# A minibinder against an Acidobacteriota HTH-domain protein

The target is a putative transcription regulator with a helix-turn-helix (HTH) domain from Acidobacteriota, and the sequence may cover only one domain. All structures here are modeled, and every effect on binding is a prediction drawn from them.

Target sequence: MEKMAVKAINKAAYGRLLLRTLPCLIETEEENGRVVAFLEKLDTRGDLTAEEEKLAELLTLLVRQFEDTHYQLGEASPVEALRAFMEFRSLRQRDLIPVFGASSVVSDVLNGKRSISKTHARKLAEFFHASISHFI

Starting design: GPSPIAILKLNRSQHAFAPIAVRGYKVLMAFEAVEKKMGGKDPEIEEFKKKIKEYARRLIELIEEDDFEEFEKVYKKLEKTLEEAEKLLEKLNN

The predicted pose of the binder on its target:
Amino acid sequence: MEKMAVKAINKAAYGRLLLRTLPCLIETEEENGRVVAFLEKLDTRGDLTAEEEKLAELLTLLVRQFEDTHYQLGEASPVEALRAFMEFRSLRQRDLIPVFGASSVVSDVLNGKRSISKTHARKLAEFFHASISHFI
Amino acid sequence: GPSPIAILKLNRSQHAFAPIAVRGYKVLMAFEAVEKKMGGKDPEIEEFKKKIKEYARRLIELIEEDDFEEFEKVYKKLEKTLEEAEKLLEKLNN
Repeated sequence: MEKMAVKAINKAAYGRLLLRTLPCLIETEEENGRVVAFLEKLDTRGDLTAEEEKLAELLTLLVRQFEDTHYQLGEASPVEALRAFMEFRSLRQRDLIPVFGASSVVSDVLNGKRSISKTHARKLAEFFHASISHFI
Repeated sequence: GPSPIAILKLNRSQHAFAPIAVRGYKVLMAFEAVEKKMGGKDPEIEEFKKKIKEYARRLIELIEEDDFEEFEKVYKKLEKTLEEAEKLLEKLNN
């Protein structure tokens, strides 16, 4: 009975890539820009080795982490953001009841009578596929 | 599956949509306030409102379609439309 070989990355080749790139948590925009530029070079070249694909997956995670936590939304208030998302997705107040639990809570939030709690901000971010920072 | 860079471009599109959507919404609300003071609708204002809504809704569709290249093109059109609309609002508030 023949055993099927499972393909794996070459650890020495992957180690050399890690040494050249020194992946770390990204803490600055300058750092982020360098990592993105590296990913763009790989994407443009194409024809990636398995090791390069693995590294690109790691770097993508690091870039996404940085960009998701360092997003900026000018001077817009959370309610302004909510109303904008509703406007351009053609949503009515009743469509937000699953997020807020009751129509009166939705109305109070939209009219500025109740602030958006952190729990509700998280649910809105999930509902709209957007950064929580828009709603806090 | 999608490449790493495609994943990042889609994530960036979702992040980019929120600020320009808020900017667009603010312009729409400002135009509504101006037309209320005027006591009627202005054709130039109405054309801006139409374009802003059409472009913003198109951006949502492009995110759902994973078409980041067309997203960038429409984003720039919306951005330019908003710049022009904001200049008009500045004139009307003199």

The 94-residue binder lays helix 1 along the target. Near its tip, I5 and L8 rest on a surface that includes target L39, T60 and V63. Further along, N11, R12 and H15 make polar contacts with target E67 and D68. The stretch from F17 to L28 covers the target helix running from E80 to F88, while binder helix 2 meets target F88 through I52, A56 and I60.

Every mutation below is in the binder, and each design is built on and compared with the working design, the best one so far.

## Helix 1 and its N-terminal tip

N11H, K26R and M38R together are predicted to improve binding. H11 keeps the asparagine's hydrogen bond to target D68 and also lies against target R64. R26 likewise keeps the salt bridge to target E80 and adds packing against it, while position 38 has no lasting contact before or after. Elsewhere, binder Q14 and E64 reach target H129. Adding surface while preserving polar bonds plausibly helps, though no single mutation can be credited. This becomes the working design.

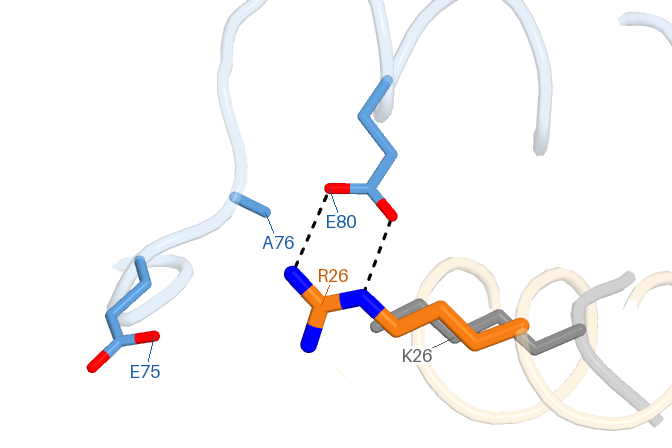
K26R beside target E75, A76 and E80, with the old side chain gray, the new one orange and target residues blue. These views use one predicted model apiece and draw its polar contacts as dashes; a bond that most other predictions lack is treated as absent in the text.

With P4Y and R57Q, the binder is predicted to bind better. P4 touches target A56 and E57; the larger tyrosine also spans target L39 and D43, and the backbone at positions 4 and 5 now hydrogen bonds to D43. Exposed backbone NH groups at the start of a helix suit a carboxylate, and proline has no NH to offer. Q57 gives up the arginine's hydrogen bond to target S90 and most of its contact with F88, so the tip is the likelier source of the gain. Both mutations are carried forward.

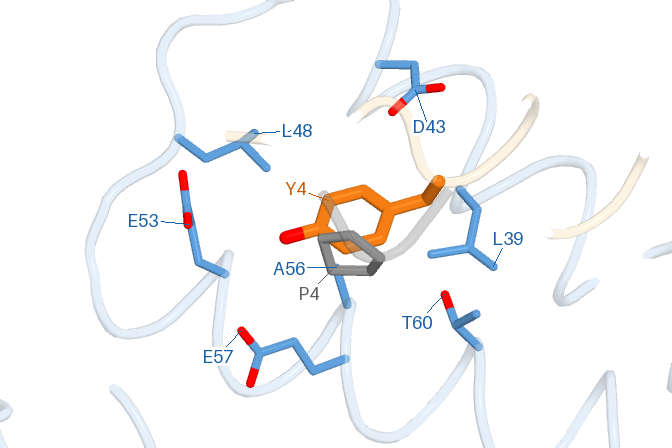
P4Y among target L39, D43, A56, E57 and T60.

## The center, near target D68, L73 and H129

The pair M29L and I63R is predicted to impair binding severely. Position 29 loses only a glancing contact with target E87. R63 hydrogen bonds to the backbone of target H129, which the isoleucine only grazes, but binder Q14 loses its own bond to that backbone and binder H15 lets go of target D68. The arginine may disturb more of this polar network than it replaces. Neither mutation is kept.

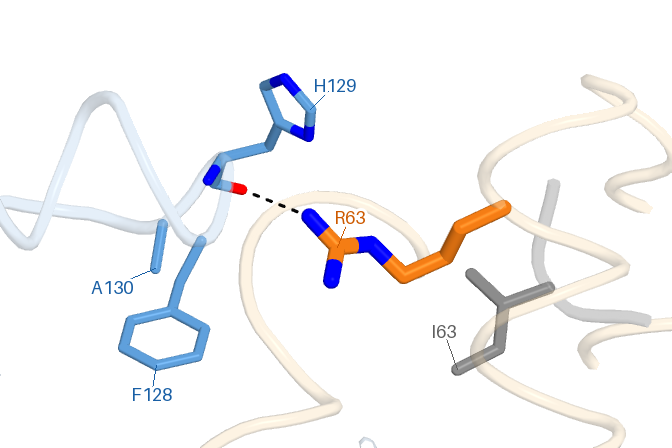
I63R next to target F128, H129 and A130.

A design with H15K and R26K is predicted to bind worse. H15 hydrogen bonds to target D68 and packs against D68 and Y71, whereas the lysine only brushes its neighbors. Positive charge alone seems a poor substitute for a ring that offers both a flat face and directed bonds. K26 retains the salt bridge to target E80 but loses the packing. The working design stands.

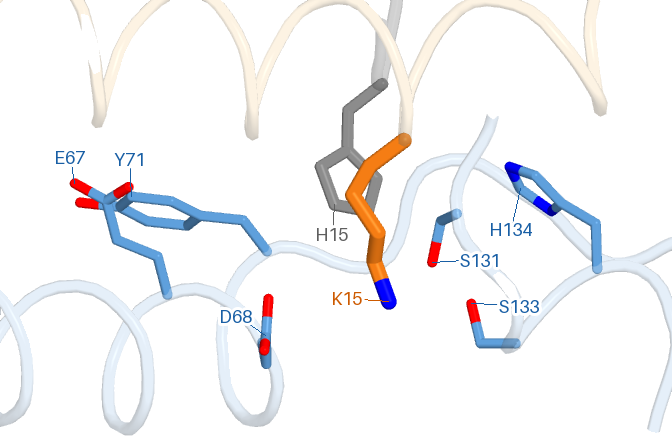
H15K with target D68, Y71, S131, S133 and H134.

P19K and A33K, made together, are predicted to improve binding. The contacts do not explain this: K19 touches target L73 less than the proline does, and position 33 has no stable contact either way. One possibility is that removing a mid-helix proline restores backbone hydrogen bonding and steadies helix 1. Both mutations join the working design.

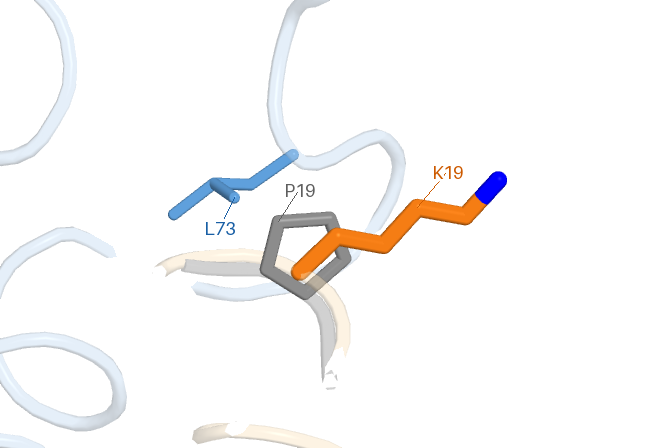
P19K near target L73.

## The edges of the interface

Combining P2R, M29Q and E35Q leaves predicted binding about the same. R2 only skims target D43 and E57, forming no salt bridge despite their opposite charge. Q29 loses the methionine's faint contact with target E87, and position 35 stays out of the interface. These peripheral changes are not adopted.

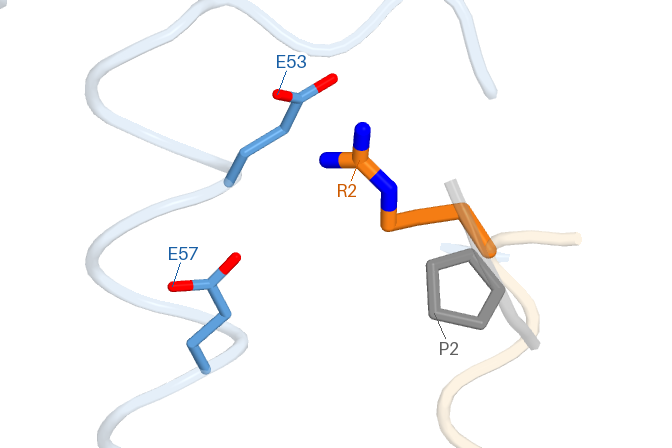
P2R near target E53 and E57.

Y25W with Q57L also makes little difference to predicted binding. The tryptophan covers target R83, A84 and E87 as the tyrosine does and extends to E80, but binder R26 stops packing there, so the larger ring may simply trade one contact for another. L57, like the glutamine, hardly meets target F88. The working design is unchanged.

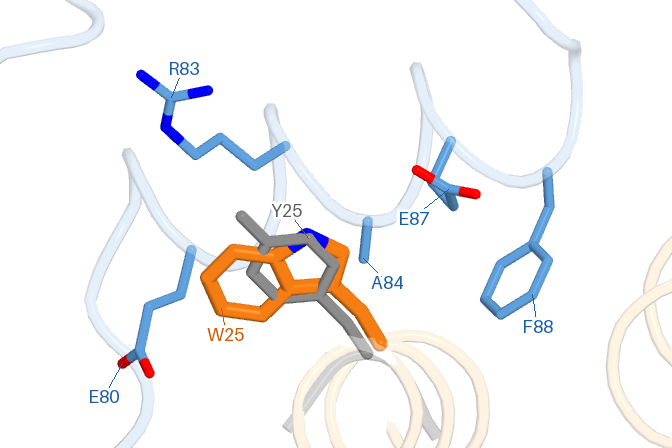
Y25W against target E80, R83, A84, E87 and F88.

## Around target Y71, F85 and F88

With A6K and A18I, the design is predicted to bind worse. Position 6 remains at the fringe of target D43. I18 keeps the alanine's contacts with target F85 and H134 and adds L73 and A81. More contact need not mean a better fit, and a branched side chain may crowd a spot where the two proteins already lie close. The pair is dropped.

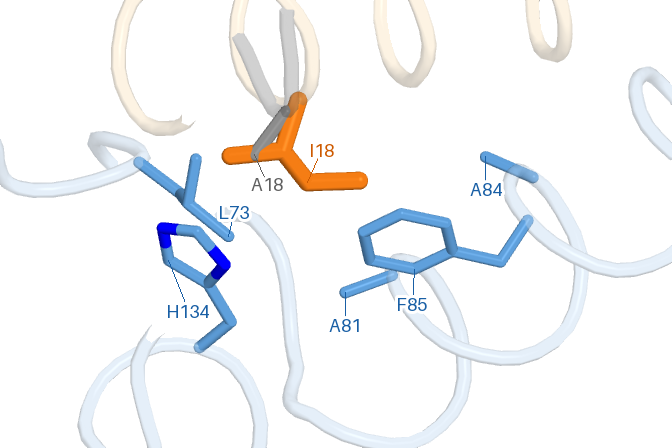
A18I among target L73, A81, F85 and H134.

On helix 2, A56I and I60E are predicted to impair binding. I56 touches target F88 just as the alanine does. E60 forms a salt bridge with target R89, but binder E64 loses its own, and the isoleucine's packing on F88 disappears. Binder E32 also comes close to the like-charged target E87. In effect, hydrophobic contact appears to be spent on moving a salt bridge. Neither change is retained.

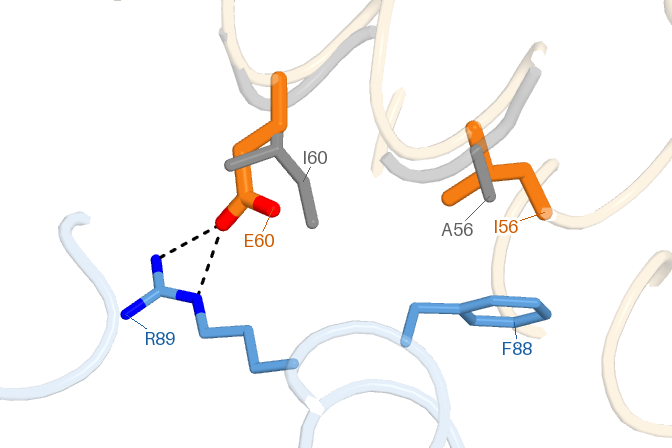
I60E and A56I beside target F88 and R89.

The combination of H15K, Y25I and Q57D is predicted to bind far worse. The model cannot place this binder reliably, so its new contacts are unknown. The mutations remove the histidine that engages target D68, Y71 and H134 and the ring that covers target R83, A84 and E87, and they put an acid near F88. Altering two well-connected sites at once may be too much. The working design stays.

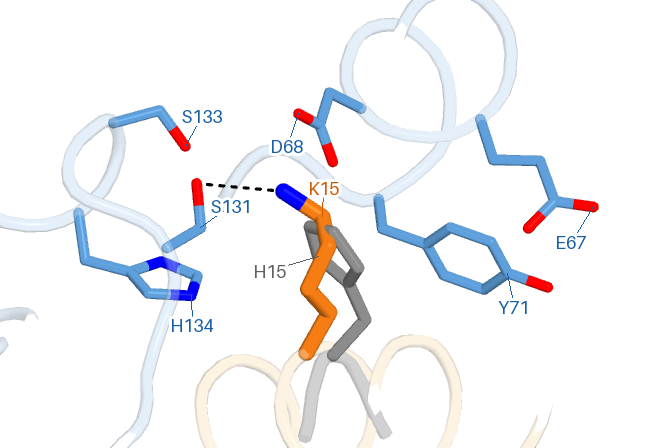
H15K near target E67, D68, Y71 and H134.

## Along helix 1 and the adjoining face of helix 2

Y4F and M29K leave predicted binding essentially level. F4 keeps the tyrosine's packing and its backbone bond to target D43, and also touches target L48, which suggests that the ring matters more than the hydroxyl. K29 makes no salt bridge with nearby target E87. The working design keeps Y4 and M29.

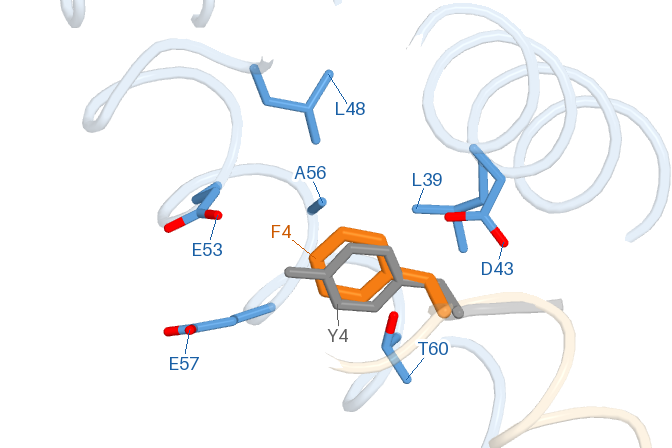
Y4F among target L39, D43, L48, A56 and E57.

Three mutations to smaller residues, L8A, I60V and E64T, are predicted to impair binding. A8 no longer reaches target V63, V60 keeps target R89 but loses F88, and T64 cannot form the salt bridge to R89. At the tip, the backbone bonds to target D43 also vanish. With losses on both helices, the cost cannot be assigned to one position. All three are discarded.

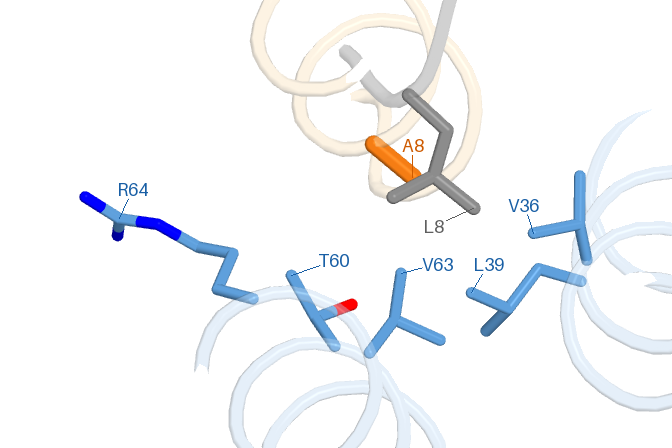
L8A with target V36, L39, T60, V63 and R64.

A binder carrying L8H, A18F and R26V is predicted to bind much worse. H8 trades target V63 for V36 and a hydrogen bond to E67, while V26 loses target E80 entirely. F18, like the earlier isoleucine, adds target L73 and A81, yet binder V22 comes away from E80 and A81. The bulky ring may be propping helix 1 off the surface. The working design is unchanged.

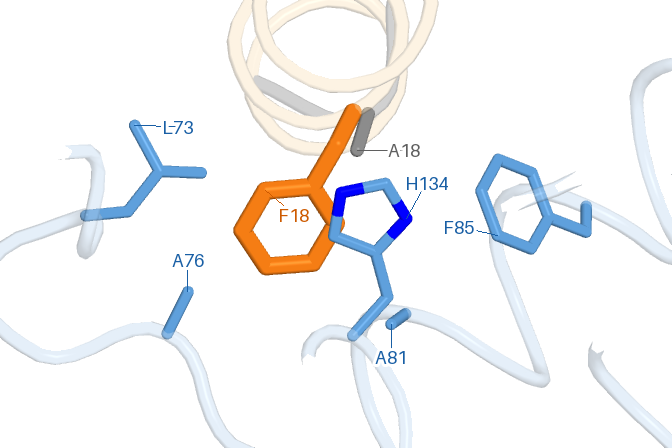
A18F among target L73, A76, A81, F85 and H134.

I5V with A21D is predicted to impair binding. The shorter V5 holds target E40 and D43 but loses L39. D21 keeps target F88, adds A84, and swaps packing on F85 for a hydrogen bond to its backbone. Placing a charge in this largely nonpolar patch probably costs more than that bond returns. Binder E64 also loses its salt bridge to target R89, and the pair is not kept.

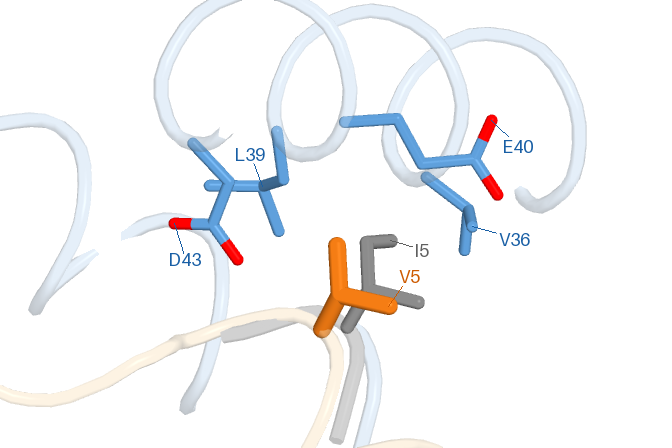
I5V beside target V36, L39, E40 and D43.

Introducing Y4S, L10R and M29F gives a design predicted to bind worse. S4 touches target E57 and T60 but gives up L39, D43 and A56. Binder S3 and I5 lose their hydrogen bonds to D43 as well, and a new salt bridge to it from binder K9 apparently does not compensate. R10 and F29 find no lasting partner. Serine has a backbone NH too, so the ring seems to help seat the tip. These mutations are set aside.

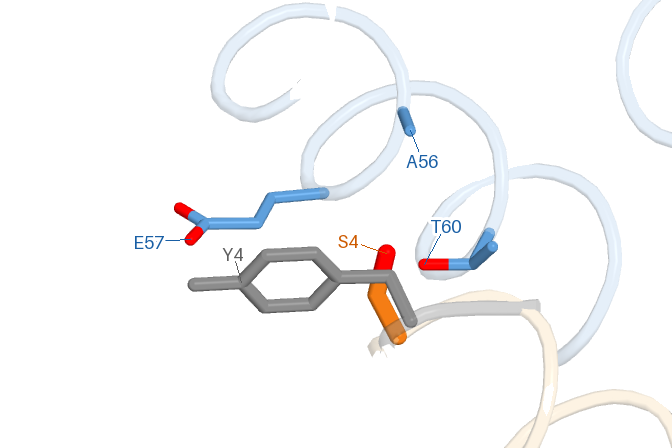
Y4S near target A56, E57 and T60, with the old binder laid onto the new pose.

H15T and I52Y are predicted to impair binding greatly. T15 keeps only the packing on target Y71, losing the histidine's hydrogen bonds to D68, Y71 and H134. Y52 touches target F88 as the isoleucine does. Helix 1 also appears to shift, with binder F17 moving from target F85 to F88 and binder V22 leaving E80 and A81. The working design keeps H15 and I52.

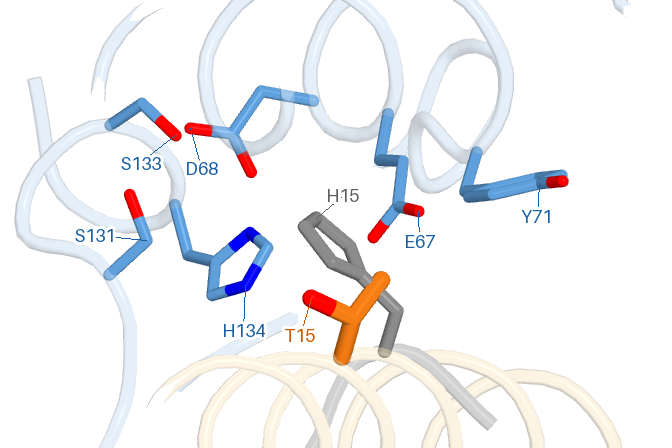
H15T with target E67, D68, Y71 and H134.

With V22F and A56M, the binder is predicted to bind far worse. F22 still meets target A76 and E80 but loses A81, and binder R26 stops packing on E80. M56 gains no partner beyond target F88. Both sites may have too little room for larger side chains, and neither mutation is adopted.

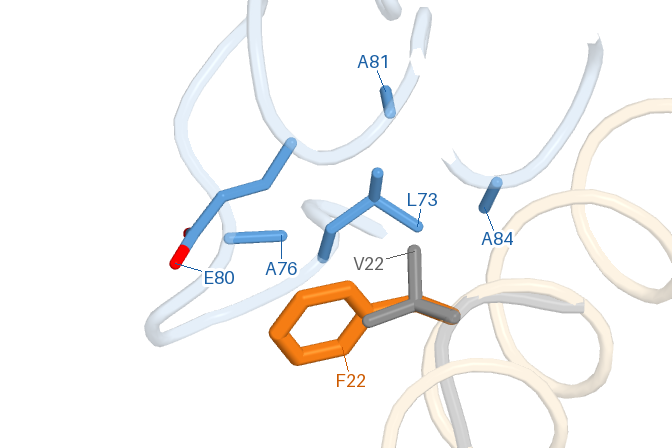
V22F among target L73, A76, E80, A81 and A84.

## The interface as a whole

The best design overall is the one reached with P19K and A33K, which also carries P4Y, N11H, K26R, M38R and R57Q. It is predicted to bind far better than the starting design, and its interface is modeled with confidence.

Final design: GPSYIAILKLHRSQHAFAKIAVRGYRVLMAFEKVEKKRGGKDPEIEEFKKKIKEYAQRLIELIEEDDFEEFEKVYKKLEKTLEEAEKLLEKLNN

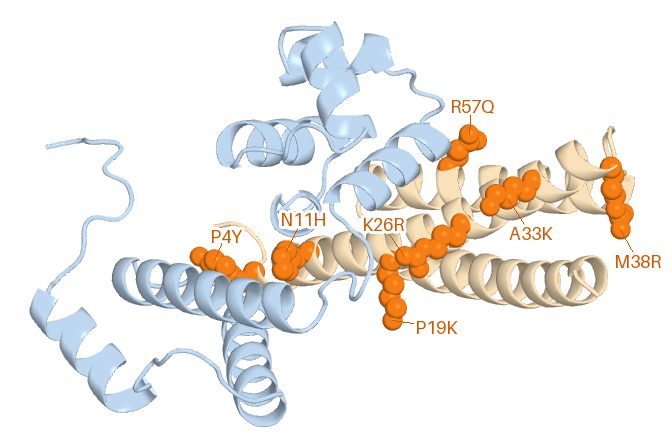
The whole final complex, with the target pale blue, the binder pale orange and side chains that differ from the start as orange spheres.

Because the mutations come in groups, preferences at single positions are inferences. At the binder's tip, the predictions favor an aromatic ring at 4, full-sized aliphatic residues at 5 and 8, and backbone groups free to bond with target D43. In the center they favor histidine at 15, bridging target D68, Y71 and H134, supported by H11, R12 and Q14. Position 19 may be better without proline.

Over target A81, F85 and F88, the predictions favor small nonpolar residues at binder positions 18, 21, 22 and 56, flanked by an aromatic at 25 and isoleucines at 52 and 60. Salt bridges fit around this patch, with binder R26, K53 and E64 pairing with target E80, E87 and R89 respectively.

The predictions argue against replacing H15, enlarging the small residues, trimming the hydrophobic ones, or bringing charge into the target's F85 and F88 patch, even when a new contact comes with the change.